Interviewer: The starting design is a nanobody against an SIS domain-containing protein from Oscillospiraceae.

The target, possibly one domain of the protein: MLKPGTEAIVNRYCENEPAIAAIHKSLTQAVVVLVETFQRGGKLLVCGNGGSCADADHIVGELVKAFRIERPLDSSFAASLERLGADGKLLAQKLQGGLPAINLGSHTALMTAMDNDVGSEYVFAQQVAAYGQAEDVFLGISTSGNSRNVLLAGKTAKAKGLKTLALTGRTGGEMAEEFDLILCAGAGCTEDVQDLHSKLYHAVCAAVEYELWGD

The nanobody: QVQLVESGGGLVQAGGSLRLSCAASGATYSIFTMTWFRQAPGKEREFVAAVNWSNGRTTYLPSVKGRFTISRDNAKNTVYLQMSSLKPEDTAVYYCGGAGTFYATSEEDIDYWGQGTQVTVSS

Here is the predicted structure of the unmutated complex.
């Protein structure tokens, strides 16, 4: 069961946006999936094309370090850093509690090699095959819900036992049939869908952070 | 905590139809799959149908496929079982079940149970 403060964060994002309120339950379920993943030692693998690749980077930045509230390091880890001496004490002071997340669109050399050697549509799937473990979660971002390279990565994640989440447009496209949990952004064009995606992943990241570090 | 409340059961003649409803309340975000099970007198509880709450994907017991349809209404936190072409062997107590997994077809998968609603099909 989520903390009351976690539910309040999700509710706040729904109050001012009908398209988000329409998927309130699915948004809360995405928070549950990610909290459970991080609690069991899993990580997030996320991808998208173009503006959705930028969204994937933004999500990583909101998970890997503090977003809205303080994230004290685990006390055992902080103590281990402090035993290293002066640099270790600085690290214990400056580092923040982080949640492991990887944008599969950030590896330029790998992406060009895959494009040249295998085919561009496999670039995300290849990284899911290499990085993915059963305790992890895959998040596909596609405004149409039909991006082939994202769909192939999602199928690869399923075959490896990862849970699959999607940020999509109004209809959900092909991803709505393939992914375990679908967040359909109810807007008519790519730019408006991307604006809703931004609100959705801010809500998810803030709520996940609060559940793990909040009171 | 989640509460599930079934309704819509009753007496119907063979060949008839009924629609069962299951209303969920409480922390319903903990339910990823909604199910129907049934238990005839003297028998074990058996899976009937399931629907993934997010994507709407359905699974059916083979003997009811084509006669029963499971559906959901996200706004009302309610799942339905539309039963048609009912047979005397469909007579049972029907239970709504909620699971915290994306796939649920066995009794062990179910985290939350309703109290059941009686369906009786007379010849």
């Amino acid at each position: 069961m989520l903390k009351p403060g976690t539910e309040a964060i999700v509710n706040r994002y729904c109050e001012n946006e009908p398209a988000i309120a329409a998927i309130h339950k699915s948004l809360t379920q995405a928070v549950v999936v990610l909290v459970e993943t991080f609690q069991r030692g899993g990580k997030l693998l996320v991808c998208g094309n173009g503006g959705s690749c930028a969204d994937a980077d933004h999500i990583v930045g909101e998970l890997v370090k503090a977003f809205r509230i303080e994230r004290p390091l685990d006390s055992s880890f902080a103590a281990s850093l402090e035993r290293l001496g002066a640099d270790g004490k600085l690290l214990a002071q400056k580092l923040q509690g982080g949640l492991p997340a990887i944008n599969l669109g950030s590896h330029t050399a790998l992406m060009t090699a895959m494009d040249n050697d295998v085919g561009s549509e496999y670039v995300f799937a290849q990284q899911v095959a290499a990085y993915g473990q059963a305790e992890d979660v895959f998040l596909g971002i596609s405004t149409s819900g039909n991006s082939r390279n994202v769909l192939l990565a999602g199928k690869t994640a399923k075959a490896k036992g990862l849970k699959t989440l999607a940020l999509t447009g109004r209809t959900g496209g092909e991803m709505a049939e393939e992914f375990d949990l679908i967040l359909c952004a109810g807007a008519g064009c790519t730019e408006d869908v991307q604006d809703l995606h931004s609100k959705l992943y801010h809500a998810v990241c803030a709520a996940v952070e609060y559940e793990l570090w909040g009171d | 905590q989640v509460q599930l409340v079934e309704s819509g059961g009753g007496l119907v003649q063979a060949g008839g139809s009924l629609r069962l409803s299951c209303a969920a309340s409480g922390a319903t975000y903990s339910i990823f799959t909604m199910t129907w099970f049934r238990q005839a007198p003297g028998k074990e509880r058996e899976f009937v149908a399931a629907v993934n709450w997010s994507n709407g994907r359905t699974t059916y017991l083979p003997s009811v496929k084509g006669r029963f349809t499971i559906s959901r209404d996200n706004a009302k936190n309610t799942v339905y079982l539309q039963m048609s072409s009912l047979k005397p062997e469909d007579t049972a107590v029907y239970y709504c079940g909620g699971a915290g997994t994306f796939y649920a077809t066995s009794e062990e998968d179910i985290d939350y149970w309703g109290q059941g609603t009686q369906v009786t099909v007379s010849s």

How does it sit?

Designer: Its CDR1 loop lies against the target's N-terminus and the helix carrying Q29 and V33. CDR2 follows target residues F179 to I182, and F102 of CDR3 rests between that stretch and the helix. Numbering is sequential along each chain, with no antibody scheme. All structures and outcomes here are computed predictions, unconfirmed by experiment.

Interviewer: What does W53→S do? This CDR2 tryptophan leans on target K25.

Designer: Predicted affinity is about the same, so W53 stays. Serine only grazes target K25 and Q29, while binder Q1 gains contact with target M1. The large ring seems dispensable.

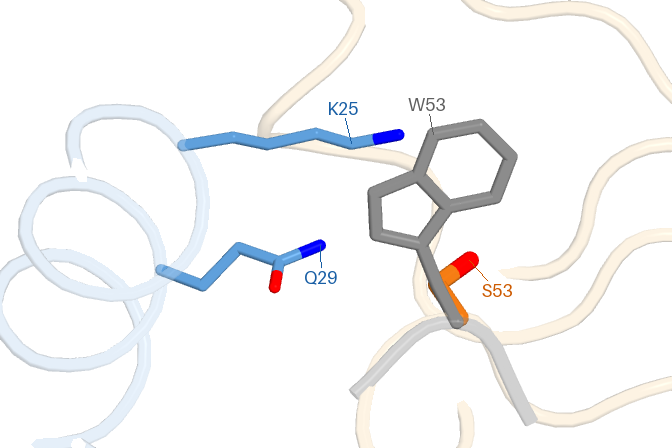
W53→S near target K25 and Q29, with the old side chain gray, the new one orange and target residues blue. Each close-up shows one of several predicted models, with close polar atoms joined by dashes; the text goes by what most predictions agree on, which may be fewer bonds.

Interviewer: And I31→N in CDR1, where the backbone hydrogen-bonds to target Q29?

Designer: That is expected to hurt badly, and the nanobody can't be placed reliably. A backbone bond doesn't explain this, though isoleucine may help shape the loop.

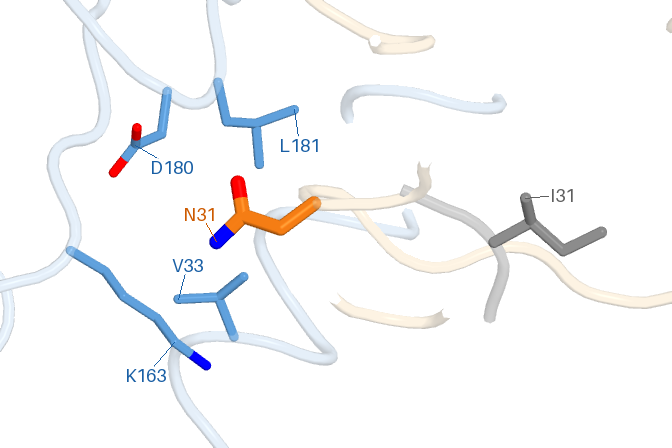
I31→N laid onto the earlier pose, near target V33, K163, D180 and L181.

Interviewer: Binder Y103, in CDR3, has no consistent target contact. What about Y103→D?

Designer: Predicted affinity is higher, and this becomes the working design. The contacts don't say why: the aspartate sits near target D180, and like charges ordinarily repel.

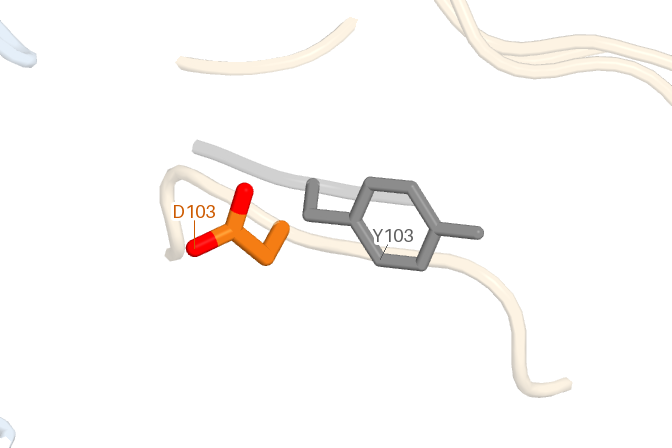
Y103→D, with no target residue close enough to draw.

Interviewer: Take W53→L + S54→F. The tryptophan meets target K25, while the serine touches target L181 and hydrogen-bonds to the backbone of I182.

Designer: Together they are expected to hurt greatly, and no dependable pose emerges. Phenylalanine lacks the hydroxyl and may crowd the target strand, but either substitution could be responsible.

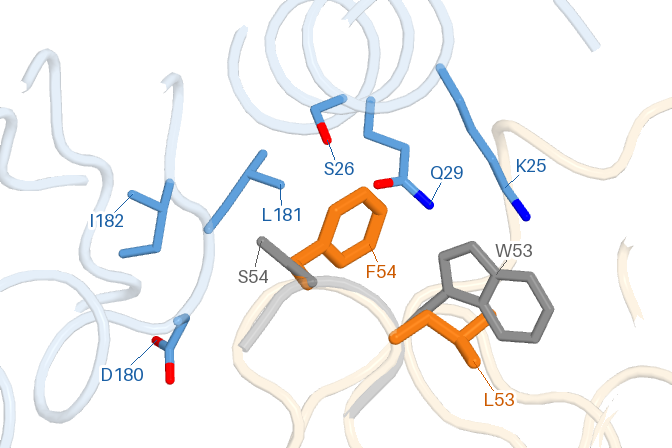
W53→L + S54→F laid onto the earlier pose, near target K25, L181 and I182.

Interviewer: What of Y29→F + S54→M? Besides that serine, it changes a CDR1 tyrosine that touches target L2, T28 and V32 and hydrogen-bonds to E7 and the L2 backbone.

Designer: Predicted affinity is far lower, with the placement uncertain. Both positions lose a hydrogen-bonding hydroxyl, a plausible cost that this design can't divide between them.

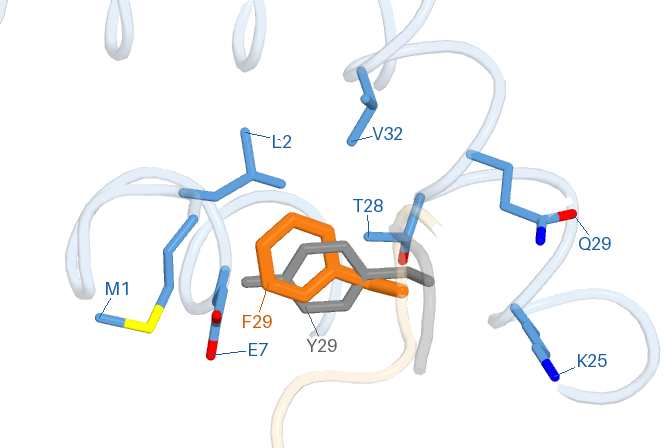
Y29→F laid onto the earlier pose, near target L2, E7, T28 and V32.

Interviewer: And I110→V, at a CDR3 position with no regular partner on the target?

Designer: It is expected to make little difference, so I110 stays. Valine finds no partner either, and trimming a carbon there probably goes unfelt at the interface.

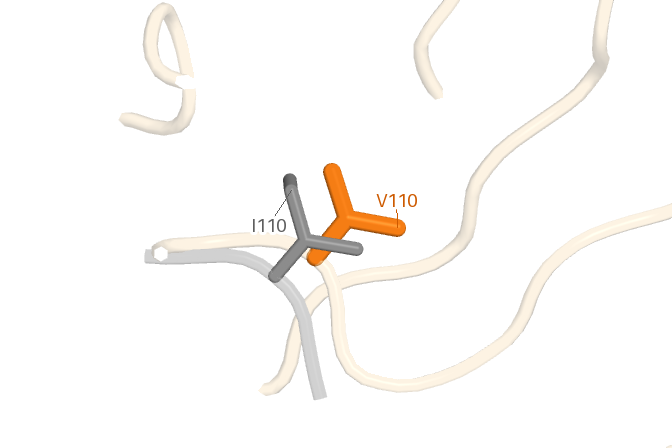
I110→V, with no target residue near enough to show.

Interviewer: How does S54→L fare alone, replacing the serine beside target L181 and I182?

Designer: Predicted affinity is much lower, and there is no trustworthy pose. Changing this position is enough by itself, which suggests it needs a small side chain able to bond to the strand's backbone.

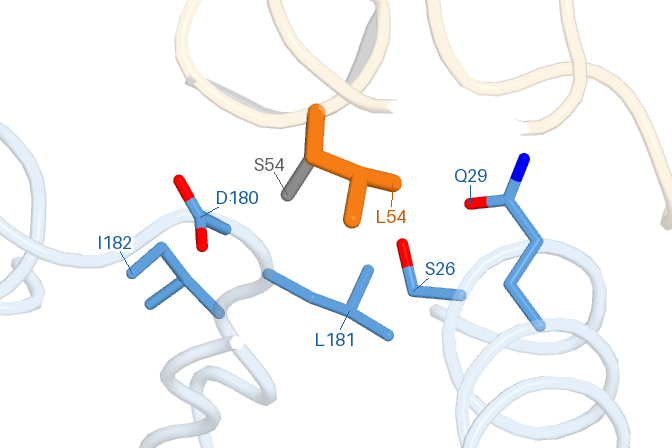
S54→L laid onto the earlier pose, near target S26, L181 and I182.

Interviewer: Consider W53→S + N55→T. The tryptophan rests on target K25, and the asparagine hydrogen-bonds to the backbone of target F179.

Designer: The pair is expected to help and joins the working design. Binder S53 hydrogen-bonds to target Q29, and binder T55 lies against target I182. Binder S54 also gains a bond to target S26, and binder R57 to the backbone of target A176 and F179. CDR2 appears to settle more snugly. Since W53→S alone was neutral earlier, the threonine or the combination probably matters.

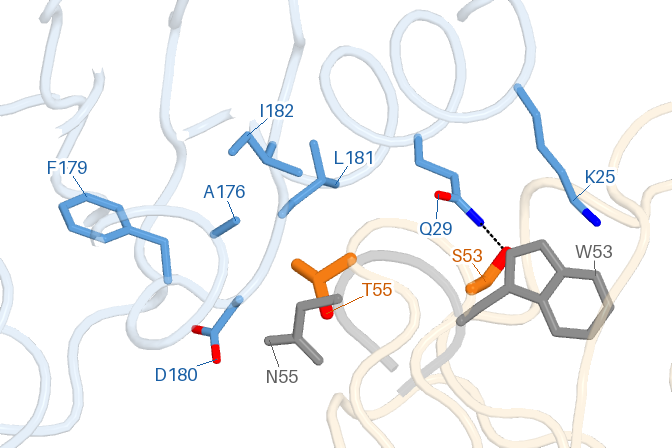
W53→S + N55→T near target K25, Q29, F179 and I182.

Interviewer: What about Y29→F alone, given the tyrosine's bonds to target E7 and L2?

Designer: Predicted affinity is lower, so tyrosine stays. Phenylalanine touches target K25 and T28 without those bonds, and binder F32 loses target V32. The hydroxyl likely holds the ring in position.

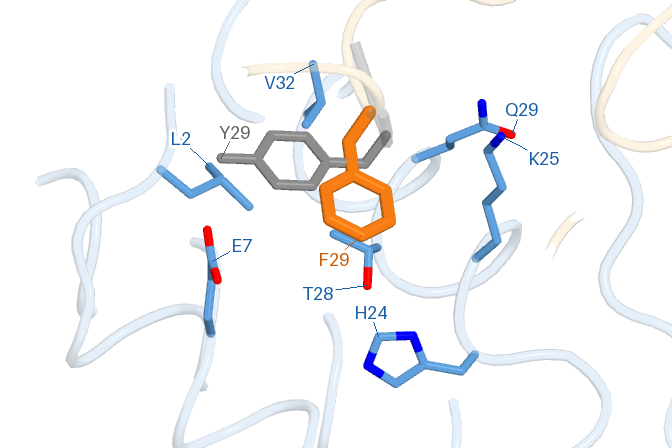
Y29→F near target L2, E7, K25 and T28.

Interviewer: Binder G100, in CDR3, makes no lasting target contact. What does G100→R do?

Designer: It is expected to help, and the working design takes it on. Arginine forms a salt bridge with target E36, its long, positive side chain apparently reaching a charge that glycine leaves unused.

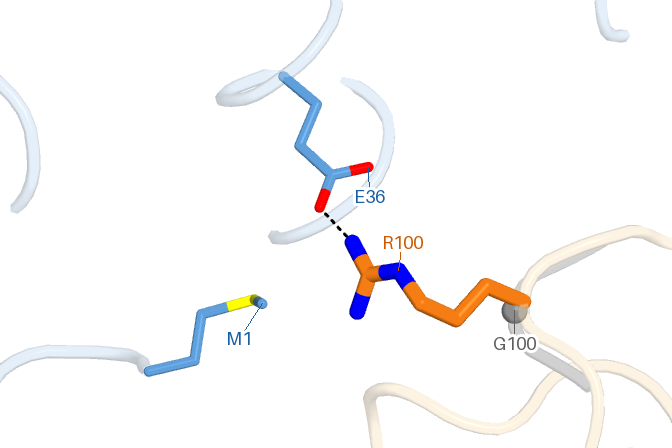
G100→R near target M1 and E36.

Interviewer: And Y29→N + S54→H? The tyrosine bonds to target L2 and E7, the serine to target S26 and I182.

Designer: Predicted affinity is far lower, and the pose is unresolved. Both replacements are polar, but asparagine may be too short and histidine too bulky. Their effects can't be separated here.

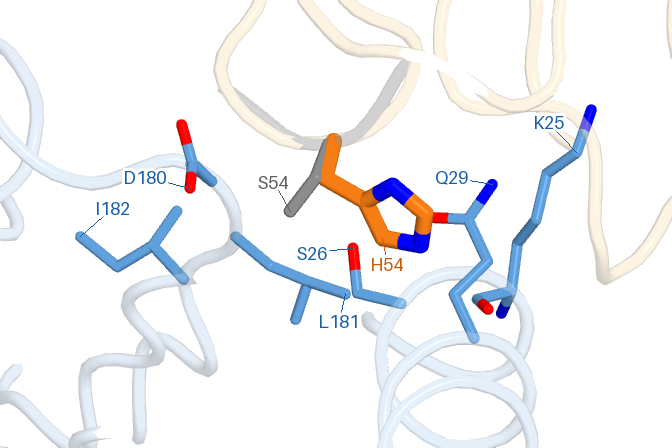
S54→H laid onto the earlier pose, near target S26, L181 and I182.

Interviewer: What happens with F32→M, where the CDR1 ring touches target Q29 and V33?

Designer: Predicted affinity is essentially unchanged, and F32 remains. Methionine touches target Q29 and V32, so a flexible hydrophobic chain seems to cover this helix about equally well.

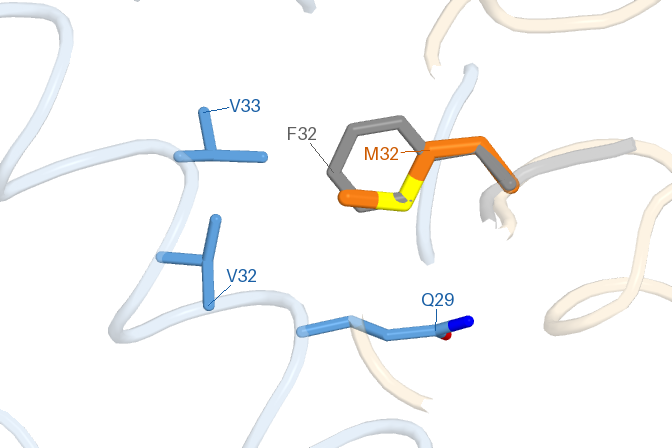
F32→M near target Q29, V32 and V33.

Interviewer: T55→N restores the original residue where threonine meets target I182. What follows?

Designer: It is expected to hurt severely, so T55 stays. Asparagine regains its bond to the target F179 backbone, but binder S54 loses target S26, and binder R57 loses its bonds to target A176 and F179. With binder S53 present, the branched threonine seems to position its neighbours for bonding.

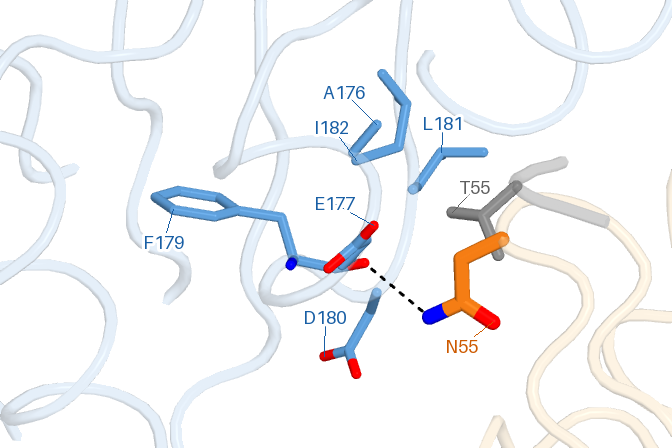
T55→N near target A176, F179 and I182.

Interviewer: How about S53→G + R100→Y? The serine bonds to target Q29, and the arginine pairs with target E36.

Designer: Predicted affinity is much lower. Neither new residue keeps hold of the target. Losing the hydrogen bond and the salt bridge probably explains it, in unknown proportions.

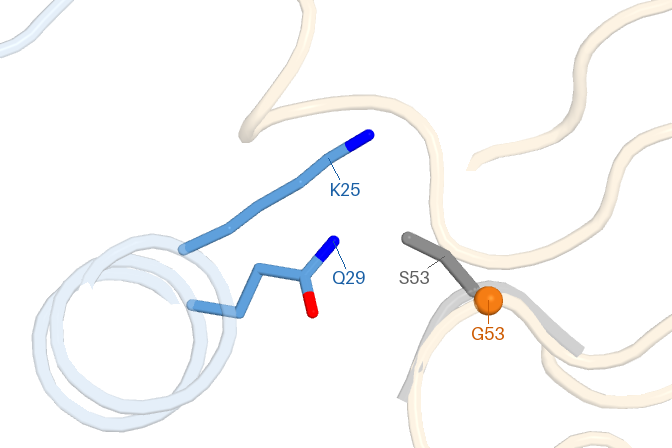
S53→G near target K25 and Q29.

Interviewer: And F32→L + F102→S? The first ring meets target Q29 and V33, the second target V33, K163, D180 and L181.

Designer: This is expected to hurt, so both rings stay. Leucine touches target K163, and serine hydrogen-bonds to target D180. Binder Y29 also trades target L2 and E7 for K25 and Q29. Removing hydrophobic bulk may shift the nanobody, though neither substitution can be singled out.

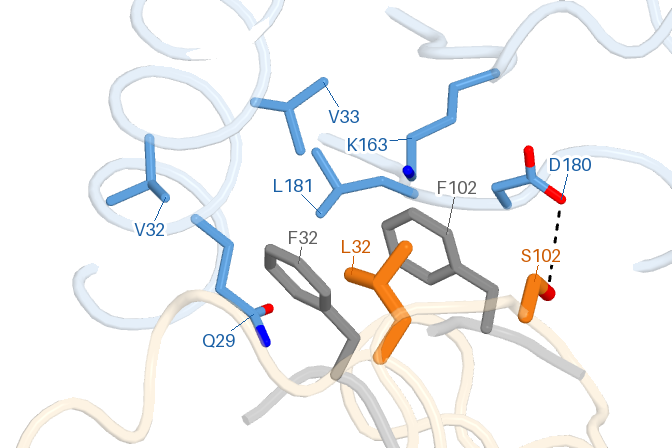
F32→L + F102→S near target V33, K163, D180 and L181.

Interviewer: Binder R57 lies along target E177 and hydrogen-bonds to the backbone of A176, E177 and F179. What does R57→S do?

Designer: Predicted affinity is lower, and arginine is kept. Serine makes no stable contact, presumably being too short to reach the backbone carbonyls at that helix end.

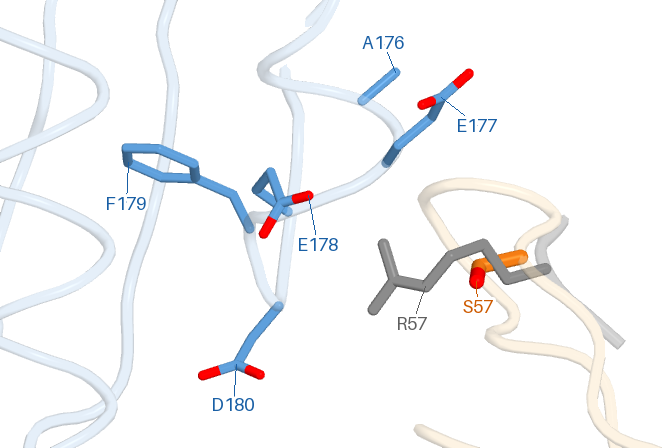
R57→S near target A176, E177 and F179.

Interviewer: What about A27→V in CDR1, where alanine just brushes target M1?

Designer: Predicted affinity holds roughly level, so A27 stays. Valine meets target M1 more fully, but contact with a possibly mobile chain end seems to add little.

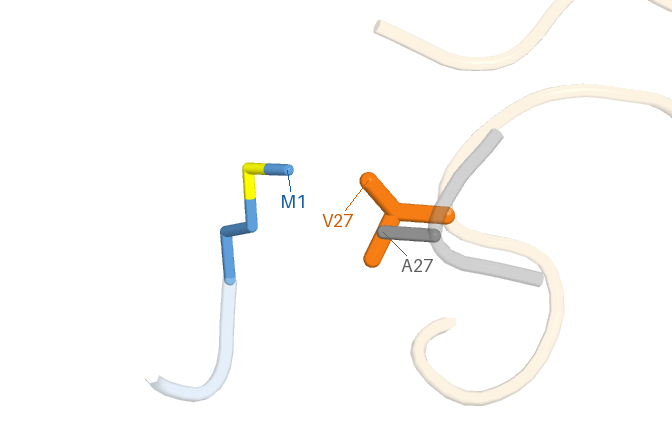
A27→V near target M1.

Interviewer: Which design comes out best overall?

Designer: The one carrying W53→S + N55→T + G100→R + Y103→D. Its predicted affinity is far higher than the starting design's, and its interface is modelled with confidence.

Its sequence: QVQLVESGGGLVQAGGSLRLSCAASGATYSIFTMTWFRQAPGKEREFVAAVNSSTGRTTYLPSVKGRFTISRDNAKNTVYLQMSSLKPEDTAVYYCGGARTFDATSEEDIDYWGQGTQVTVSS

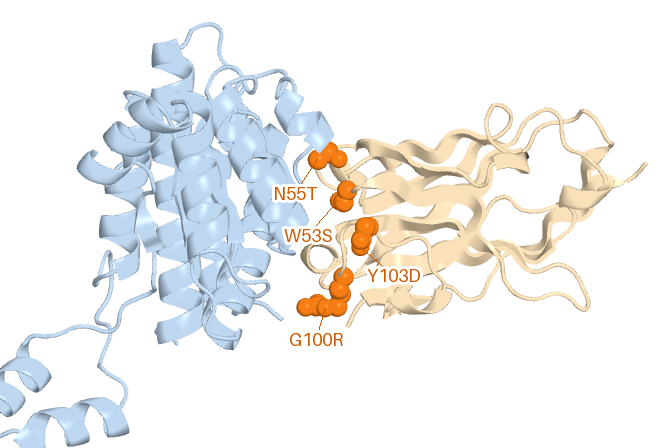
The final complex, with the target pale blue, the binder pale orange and side chains that differ from the start as orange spheres.

Interviewer: What does this target want from a binder?

Designer: The predictions favor a compact, hydrogen-bonding CDR2. Binder S53 faces target Q29, binder S54 links target S26 and I182, and binder T55 rests on target I182. On either side, binder N52 bonds to the target D180 backbone, and the long binder R57 reaches the backbone around target E177.

In CDR1 they favor tyrosine at 29, with its hydroxyl available to target L2 and E7, isoleucine at 31, and phenylalanine or methionine at 32. In CDR3 they favor arginine at 100, opposite target E36, and aspartate at 103, for unexplained reasons. Binder F102 covers the patch around target V33 and L181 and looks worth keeping, though it is never changed alone.

They argue against bulk at binder position 54, asparagine at 31 or 55, removing the hydroxyl at 29, and shortening the arginine at 57 to serine.